The starting design was a 67-residue helical minibinder set against a nuclear transport factor 2 family protein from Actinomycetes.

Target sequence: MTAVATEADARVQESVRRFVAYCETGATEGLFAPDVFADITLPHWRIHVQGAEALISAKNGMHPPGGRTRVEKVLAGPTGYTLKVEERWEDGGQQWYCREAFLVDLDDEGRVTELSVYCTGDWDEALVARHGEAVSLLRP

Starting binder sequence: RAAEFLRRLFRSKPAVAVAFIQELIRDGFDPDDLDDEELEEALDELAKNIDDDFTREDIEELRRLWQ

This is the structural model for those sequences.
């Protein structure tokens, strides 16, 4: 993301900061418009979620807060952005892993109004280990 | 309790999980702080709206996972 200080760029930068903070801490202030719509694609499922309360509950149900979110890439546009992340979290005595791409539309106040999610699915420790035995990443 | 229940449900049937969350919210319940009575009331409301994509078997699965 370029460091150009425009009003549109500032809105995107703030939204990205809030989104990552939400993933890591569960903090939601100012992130979603009340009527946000999410189109979520998982490995074998496509689901829609309507409304901020439902979306927050769904995200909490899928990935508990308190984990670590590494930003891989942000591509900013005039009305939103694409955010690529790697998430790691702990649940049920086990470490979990996924990679996600978020396509985000913002309103004039910088709140997320539409969200498309593409997720690899959640990898448990056994899957991470099996992948590591079968595949050597050129860029870890 | 409620958070673990939802995580288990999302791993099995994410569409059912979303429908249940939306029903809880419509009924005025907090999906993240749910008790036995609220669960049964929400399930009763869902049972009134069973369709091709959401079945009686899904309701029984919700009950089983809550146990």

All structures and effects on binding described here were computed, and none was measured in a laboratory.

On the binder's first helix, Arg7 and Arg11 formed salt bridges with target Asp91, while Phe10 lay across target Ala58, Gly61 and Met62. On its second helix, Pro14, Ala15 and Val18 covered a hydrophobic strand surface made of target Leu42, Trp45, Ile47 and Val49. The binder's Ile21 and Ile25 rested along a target helix, and its loop residues Pro31 and Asp32 met target Ser57. Below, residues belong to the binder unless marked as the target's.

Applied to this binder, Phe10 to Val with Ala15 to Gly was predicted to be detrimental to binding. The variant could not be placed reliably, so its contacts were unknown. Valine may have been too short to cover the target helix, and glycine removed the methyl group that had touched target Trp45.

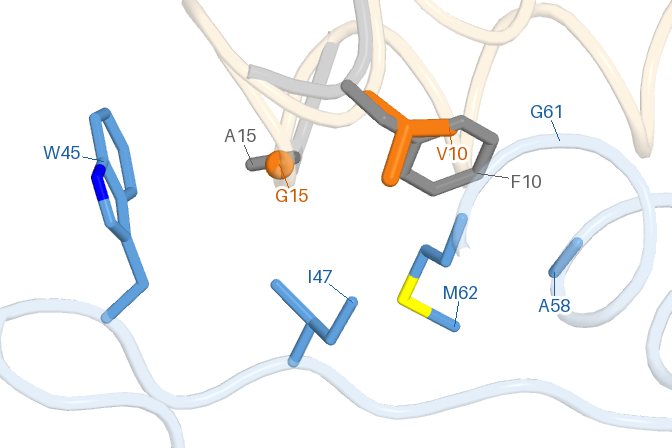
Phe10 to Val and Ala15 to Gly on the earlier pose near target Trp45 and Met62, with old side chains gray, new ones orange and target residues blue. These views use one predicted model apiece and draw its polar contacts as dashes; the text goes by what most predictions agree on, which may be fewer bonds.

For Arg7 to Ile with Phe10 to Leu, the computed verdict was strongly unfavorable. No dependable pose emerged. Isoleucine could not keep the salt bridge to target Asp91, and leucine lacked the broad aromatic face of phenylalanine, so either loss may have mattered.

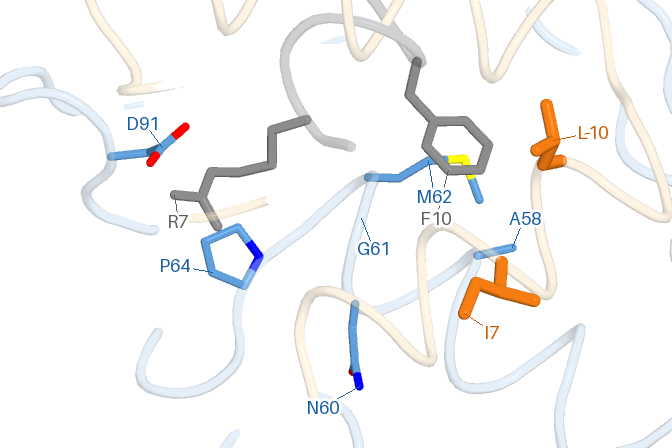
Arg7 to Ile and Phe10 to Leu on the earlier pose, near target Met62 and Asp91.

Leu9 to Met with Asp32 to Glu probably improved binding, according to the model. Position 9 made no lasting target contact in either form. Asp32 had only hydrogen-bonded to target Ser57, whereas Glu32, one methylene longer, bonded to and lay against both target Ser57 and Asn60. That reach is a plausible explanation, although Lys13 also gained contact with target Trp45. This variant became the current lead.

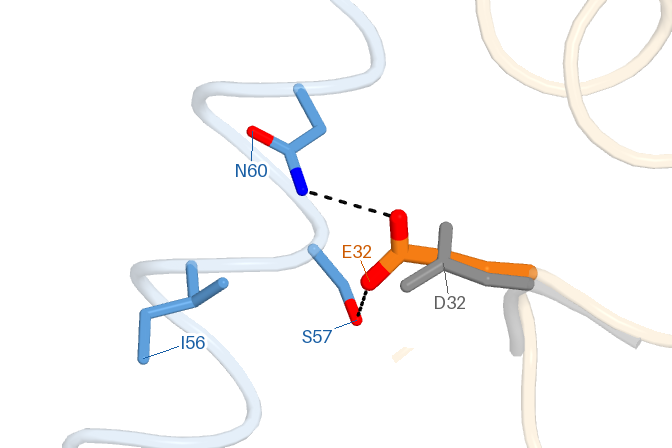
Asp32 to Glu beside target Ser57 and Asn60.

Applied to the current lead, Ser12 to Glu, Val18 to Ala and Glu32 to Phe were predicted to be highly detrimental. The binder's placement became uncertain. Ser12 had only grazed target Trp45, but alanine would shrink the cover over target Ile47 and Val49, and a phenylalanine side chain could not supply the hydrogen bonds of Glu32.

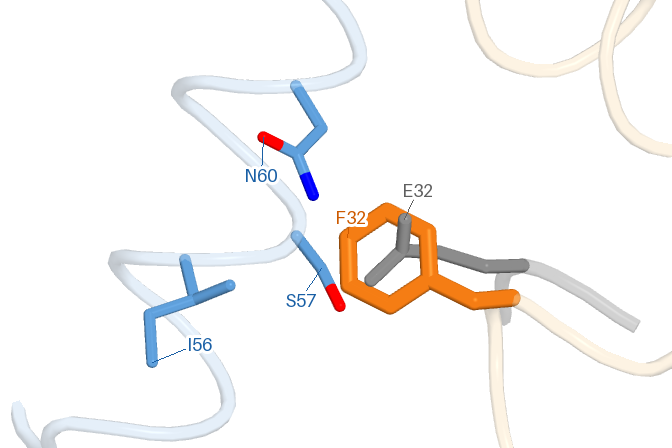
Glu32 to Phe on the earlier pose, near target Ser57 and Asn60.

For Arg7 to Val, Pro14 to Gly and Ala15 to Leu, the modelled verdict was strongly unfavorable. There was no trustworthy pose to inspect. Possible causes included the lost charge at position 7, crowding by Leu15, and removal of the proline ring that had nestled against target Leu42, Trp45 and Ile47.

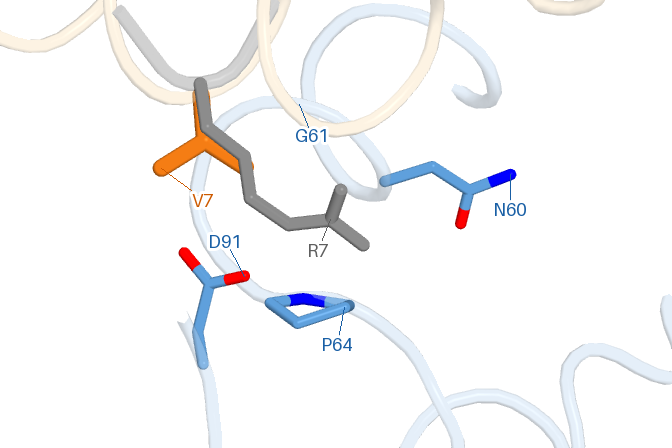
Arg7 to Val on the earlier pose, near target Pro64 and Asp91.

Arg7 to Lys with Lys13 to Gln was expected to impair binding severely. Again the binder found no convincing position. Lysine kept the charge at position 7, so arginine's reach and flat guanidinium group may have mattered. However, Lys13 had leaned on target Trp45, and its replacement could share the blame.

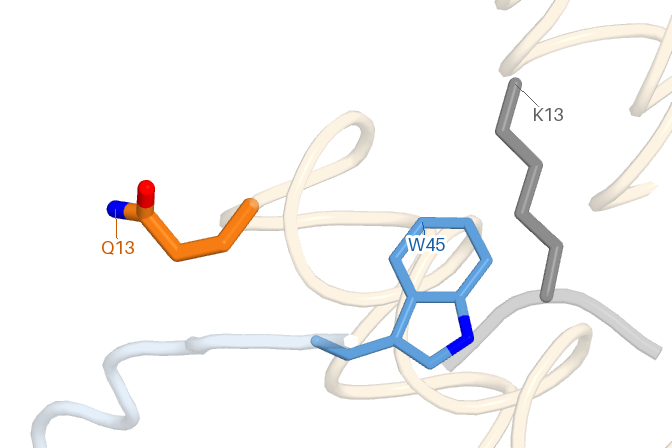
Lys13 to Gln on the earlier pose, beside target Trp45.

Together, Arg1 to Lys, Ala15 to Pro and Ile25 to Val were predicted to be highly beneficial. Ala15 had touched only target Trp45, while Pro15 reached target Ile47 too. Proline is often comfortable at the start of a helix, and here it may have stiffened the backbone while adding hydrophobic contact. Val25 kept the contacts with target Glu53 and Ala54, and position 1 stayed off the interface. All three replacements entered the current lead, their separate contributions unknown.

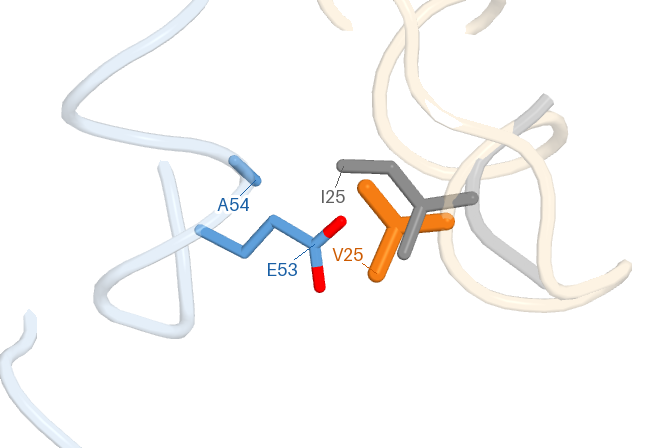
Ile25 to Val beside target Glu53 and Ala54.

For Asp27 to Leu, Leu39 to Phe and Asp58 to Ser, the computed verdict was strongly unfavorable. These positions, on the second, third and fourth helices, had no stable hold on the target before or after. Yet Lys13, Pro14 and Val18 lost contact with target Trp45, Ile47 and Val49, respectively, perhaps because the binder's own fold was disturbed.

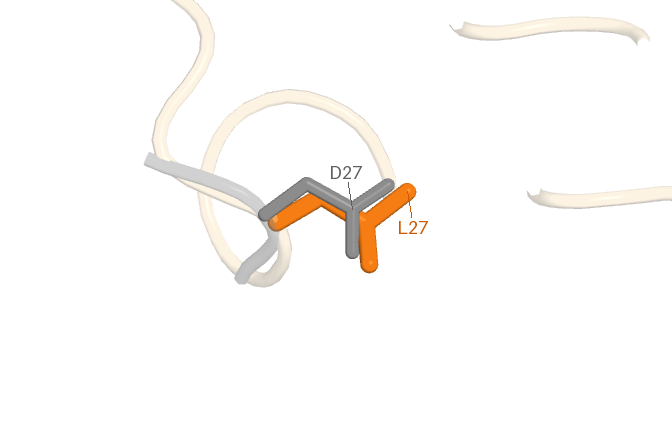
Asp27 to Leu, with no target residue close enough to draw.

Asp51 to Thr with Ile59 to Val probably made little difference to binding, as modelled. Neither the loop position 51 nor position 59 on the fourth helix engaged the target in either form. The replacements were not kept.

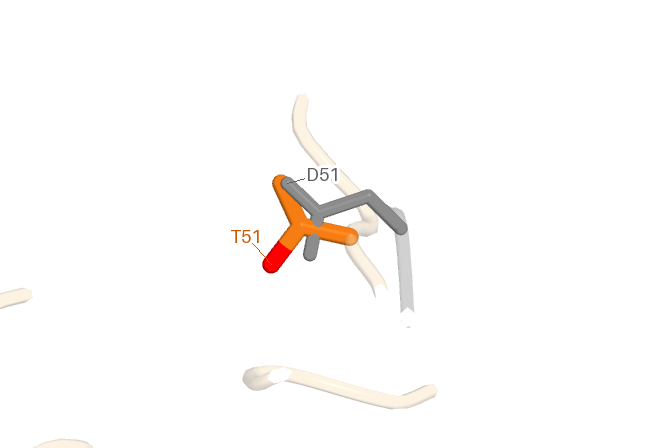
Asp51 to Thr, with no target residue nearby.

Applied to the current lead, Arg7 to Tyr, Arg11 to Lys and Pro31 to Asn were predicted to be very harmful to binding. No reliable complex resulted. Both arginines facing target Asp91 had changed, as had the proline against target Ser57, so weaker charge pairing was only one possible cause.

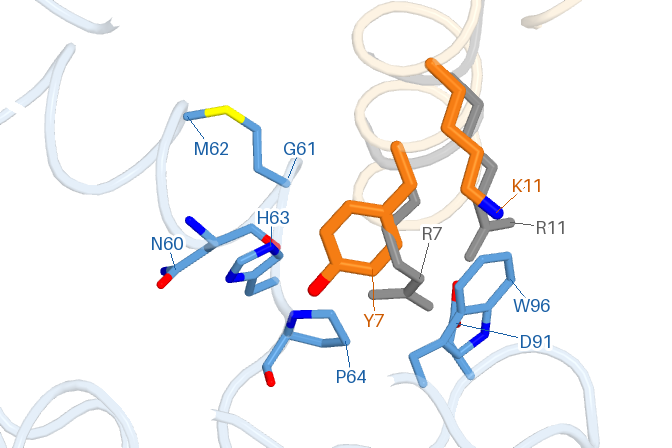
Arg7 to Tyr and Arg11 to Lys on the earlier pose, near target Asp91 and Trp96.

For Asp30 to Asn with Asp58 to Ser, the predicted verdict was strongly unfavorable. The loop residue Asp30 had sat near the like charge of target Glu53, which neutral Asn30 merely brushed. Despite that apparent relief, Arg7 slipped off target Gly61 and Pro64, and Lys13 left target Trp45 as Phe54 came against it. Asp58 to Ser had now appeared in two poor variants, hinting at a structural role away from the interface, though it was not tested alone.

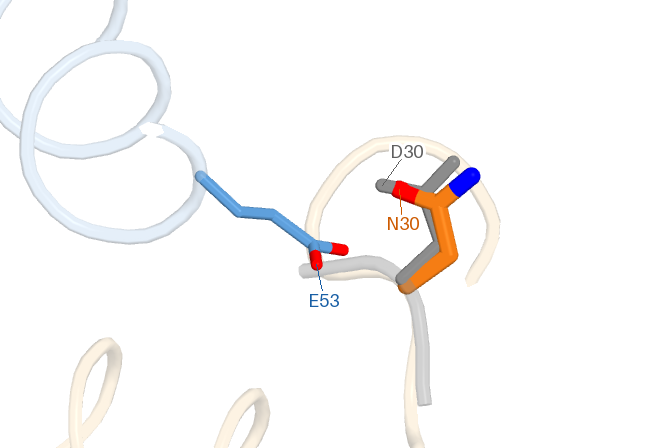
Asp30 to Asn beside target Glu53.

Ile21 to Asn with Gln22 to Phe was expected to impair binding greatly. Ile21 had fitted against target Ala54, Ser57 and Ala58, whereas Asn21 hydrogen-bonded to target Ser57. Phe22 pressed on target Glu53 and Ala54, where glutamine had made only glancing contacts. The binder shifted, and Arg7 and Phe10 lost some packing, suggesting that new hydrogen bonds were poor compensation for the earlier nonpolar fit.

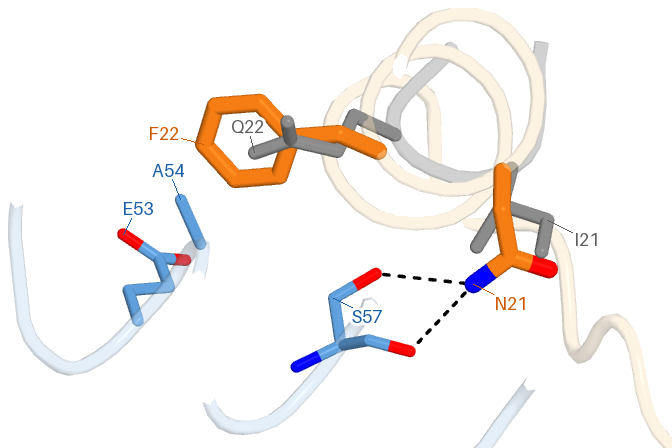
Ile21 to Asn and Gln22 to Phe near target Glu53, Ala54 and Ser57, with the old binder laid onto the new pose.

Phe10 to Tyr with Asp30 to Glu was predicted to be highly detrimental. Tyr10 kept the same partners, and Glu30 remained near the negative charge of target Glu53, so the local contacts did not explain the result. Elsewhere, Arg7, Ile21 and Glu32 lost packing against target Asp91, Ala58 and Ser57, respectively, which suggested a general loosening.

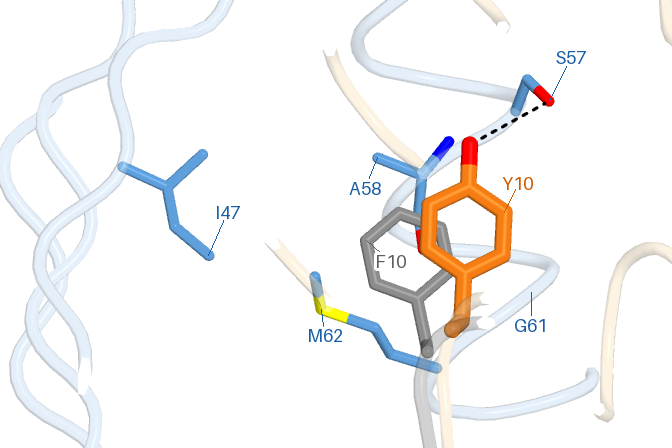
Phe10 to Tyr among target Ala58, Gly61 and Met62.

For Leu24 to Ala with Phe54 to Val, the computed verdict was favorable. Neither position, one on the second helix and one in a loop, held a persistent target contact before or after. Arg7, however, traded its packing on target Gly61 and Pro64 for a hydrogen bond to the backbone of target Met62 and a salt bridge with target Asp122. The smaller side chains may have let the binder settle differently. Both were carried into the current lead.

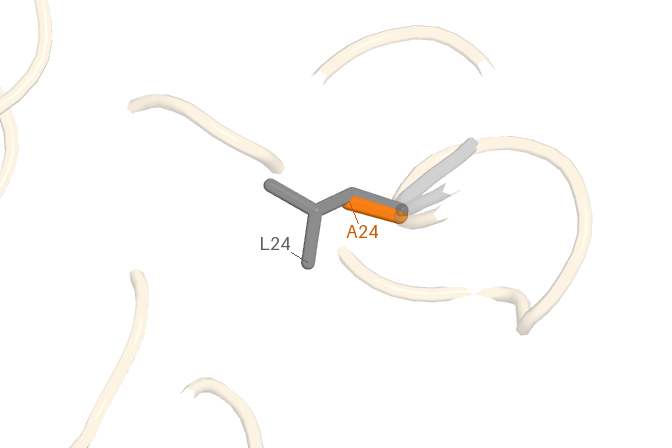
Leu24 to Ala, with no target residue within drawing range.

Leu6 to Met, Arg11 to Gln and Glu32 to Ile probably impaired binding sharply, by the model's account. Met6 made firmer contact with target Gly61, but Gln11 lost the salt bridge to target Asp91, and Ile32 let go of target Ser57 and Asn60. Arg7 also lost its newly gained bonds. These polar losses likely outweighed the added packing.

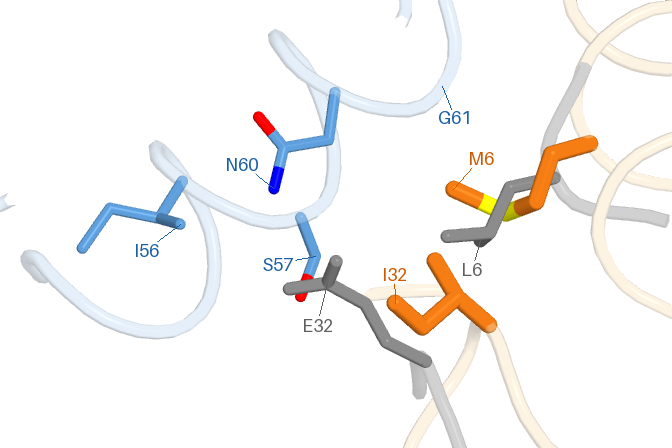
Glu32 to Ile and Leu6 to Met near target Ser57, Asn60 and Gly61.

Applied to the current lead, Glu4 to Tyr with Arg11 to Val was predicted to be detrimental. Position 4 stayed clear of the interface, while short, uncharged Val11 no longer reached target Asp91, the likelier cause. Arg7 also gave up target Met62 and Asp122 and returned to its earlier packing.

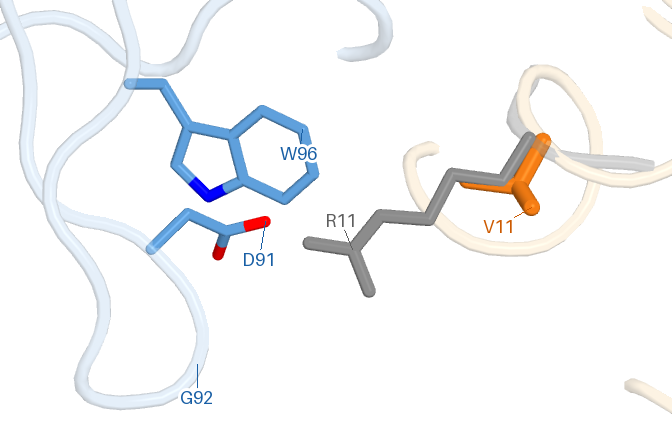
Arg11 to Val near target Asp91 and Trp96.

For Glu4 to Lys, Phe10 to Leu and Pro14 to Leu, the modelled verdict was strongly unfavorable. The variant could not be positioned with confidence. Glu4 had made no regular contact, but Phe10 and Pro14 had covered the target's helix and strands. Leucine kept both sites hydrophobic, so shape may have mattered as well.

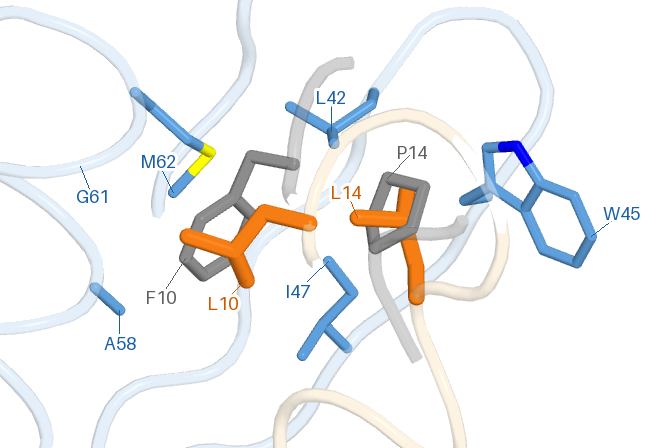
Phe10 to Leu and Pro14 to Leu near target Trp45, Ile47 and Met62.

The best design overall carried Arg1 to Lys, Leu9 to Met, Ala15 to Pro, Leu24 to Ala, Ile25 to Val, Asp32 to Glu and Phe54 to Val. It was predicted to bind far better than the starting design, with a confidently modelled interface.

Final binder sequence: KAAEFLRRMFRSKPPVAVAFIQEAVRDGFDPEDLDDEELEEALDELAKNIDDDVTREDIEELRRLWQ

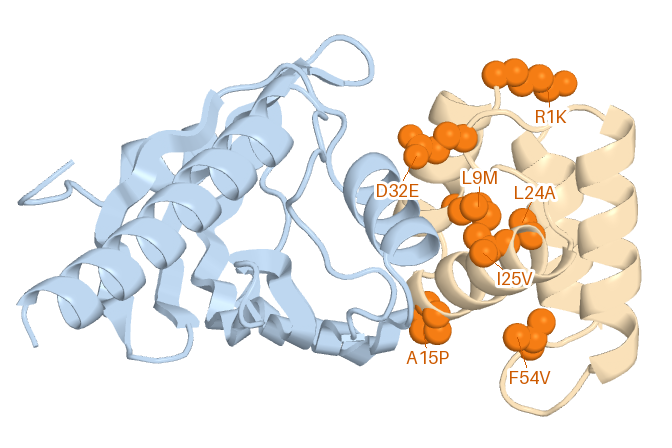
The whole final complex, with the target pale blue, the binder pale orange and side chains that differ from the start as orange spheres.

Against this target, the predictions favored arginines at positions 7 and 11 facing target Asp91, with Arg7 also reaching target Asp122 and the backbone of target Gly61 and Met62. They favored compact nonpolar residues, Pro14, Pro15 and Val18, over the strand surface around target Trp45 and Ile47, with Lys13 alongside. Along the target helix they favored aromatic Phe10, aliphatic Ile21 and Val25, and Pro31 followed by a glutamate long enough to hydrogen-bond to target Ser57 and Asn60.

The predictions argued against replacing either arginine, Phe10 or Pro14, making position 21 polar, or making position 32 hydrophobic. Positions away from the interface, such as Asp58, also called for care. Because replacements always came in groups, each of these single-position preferences remains an inference.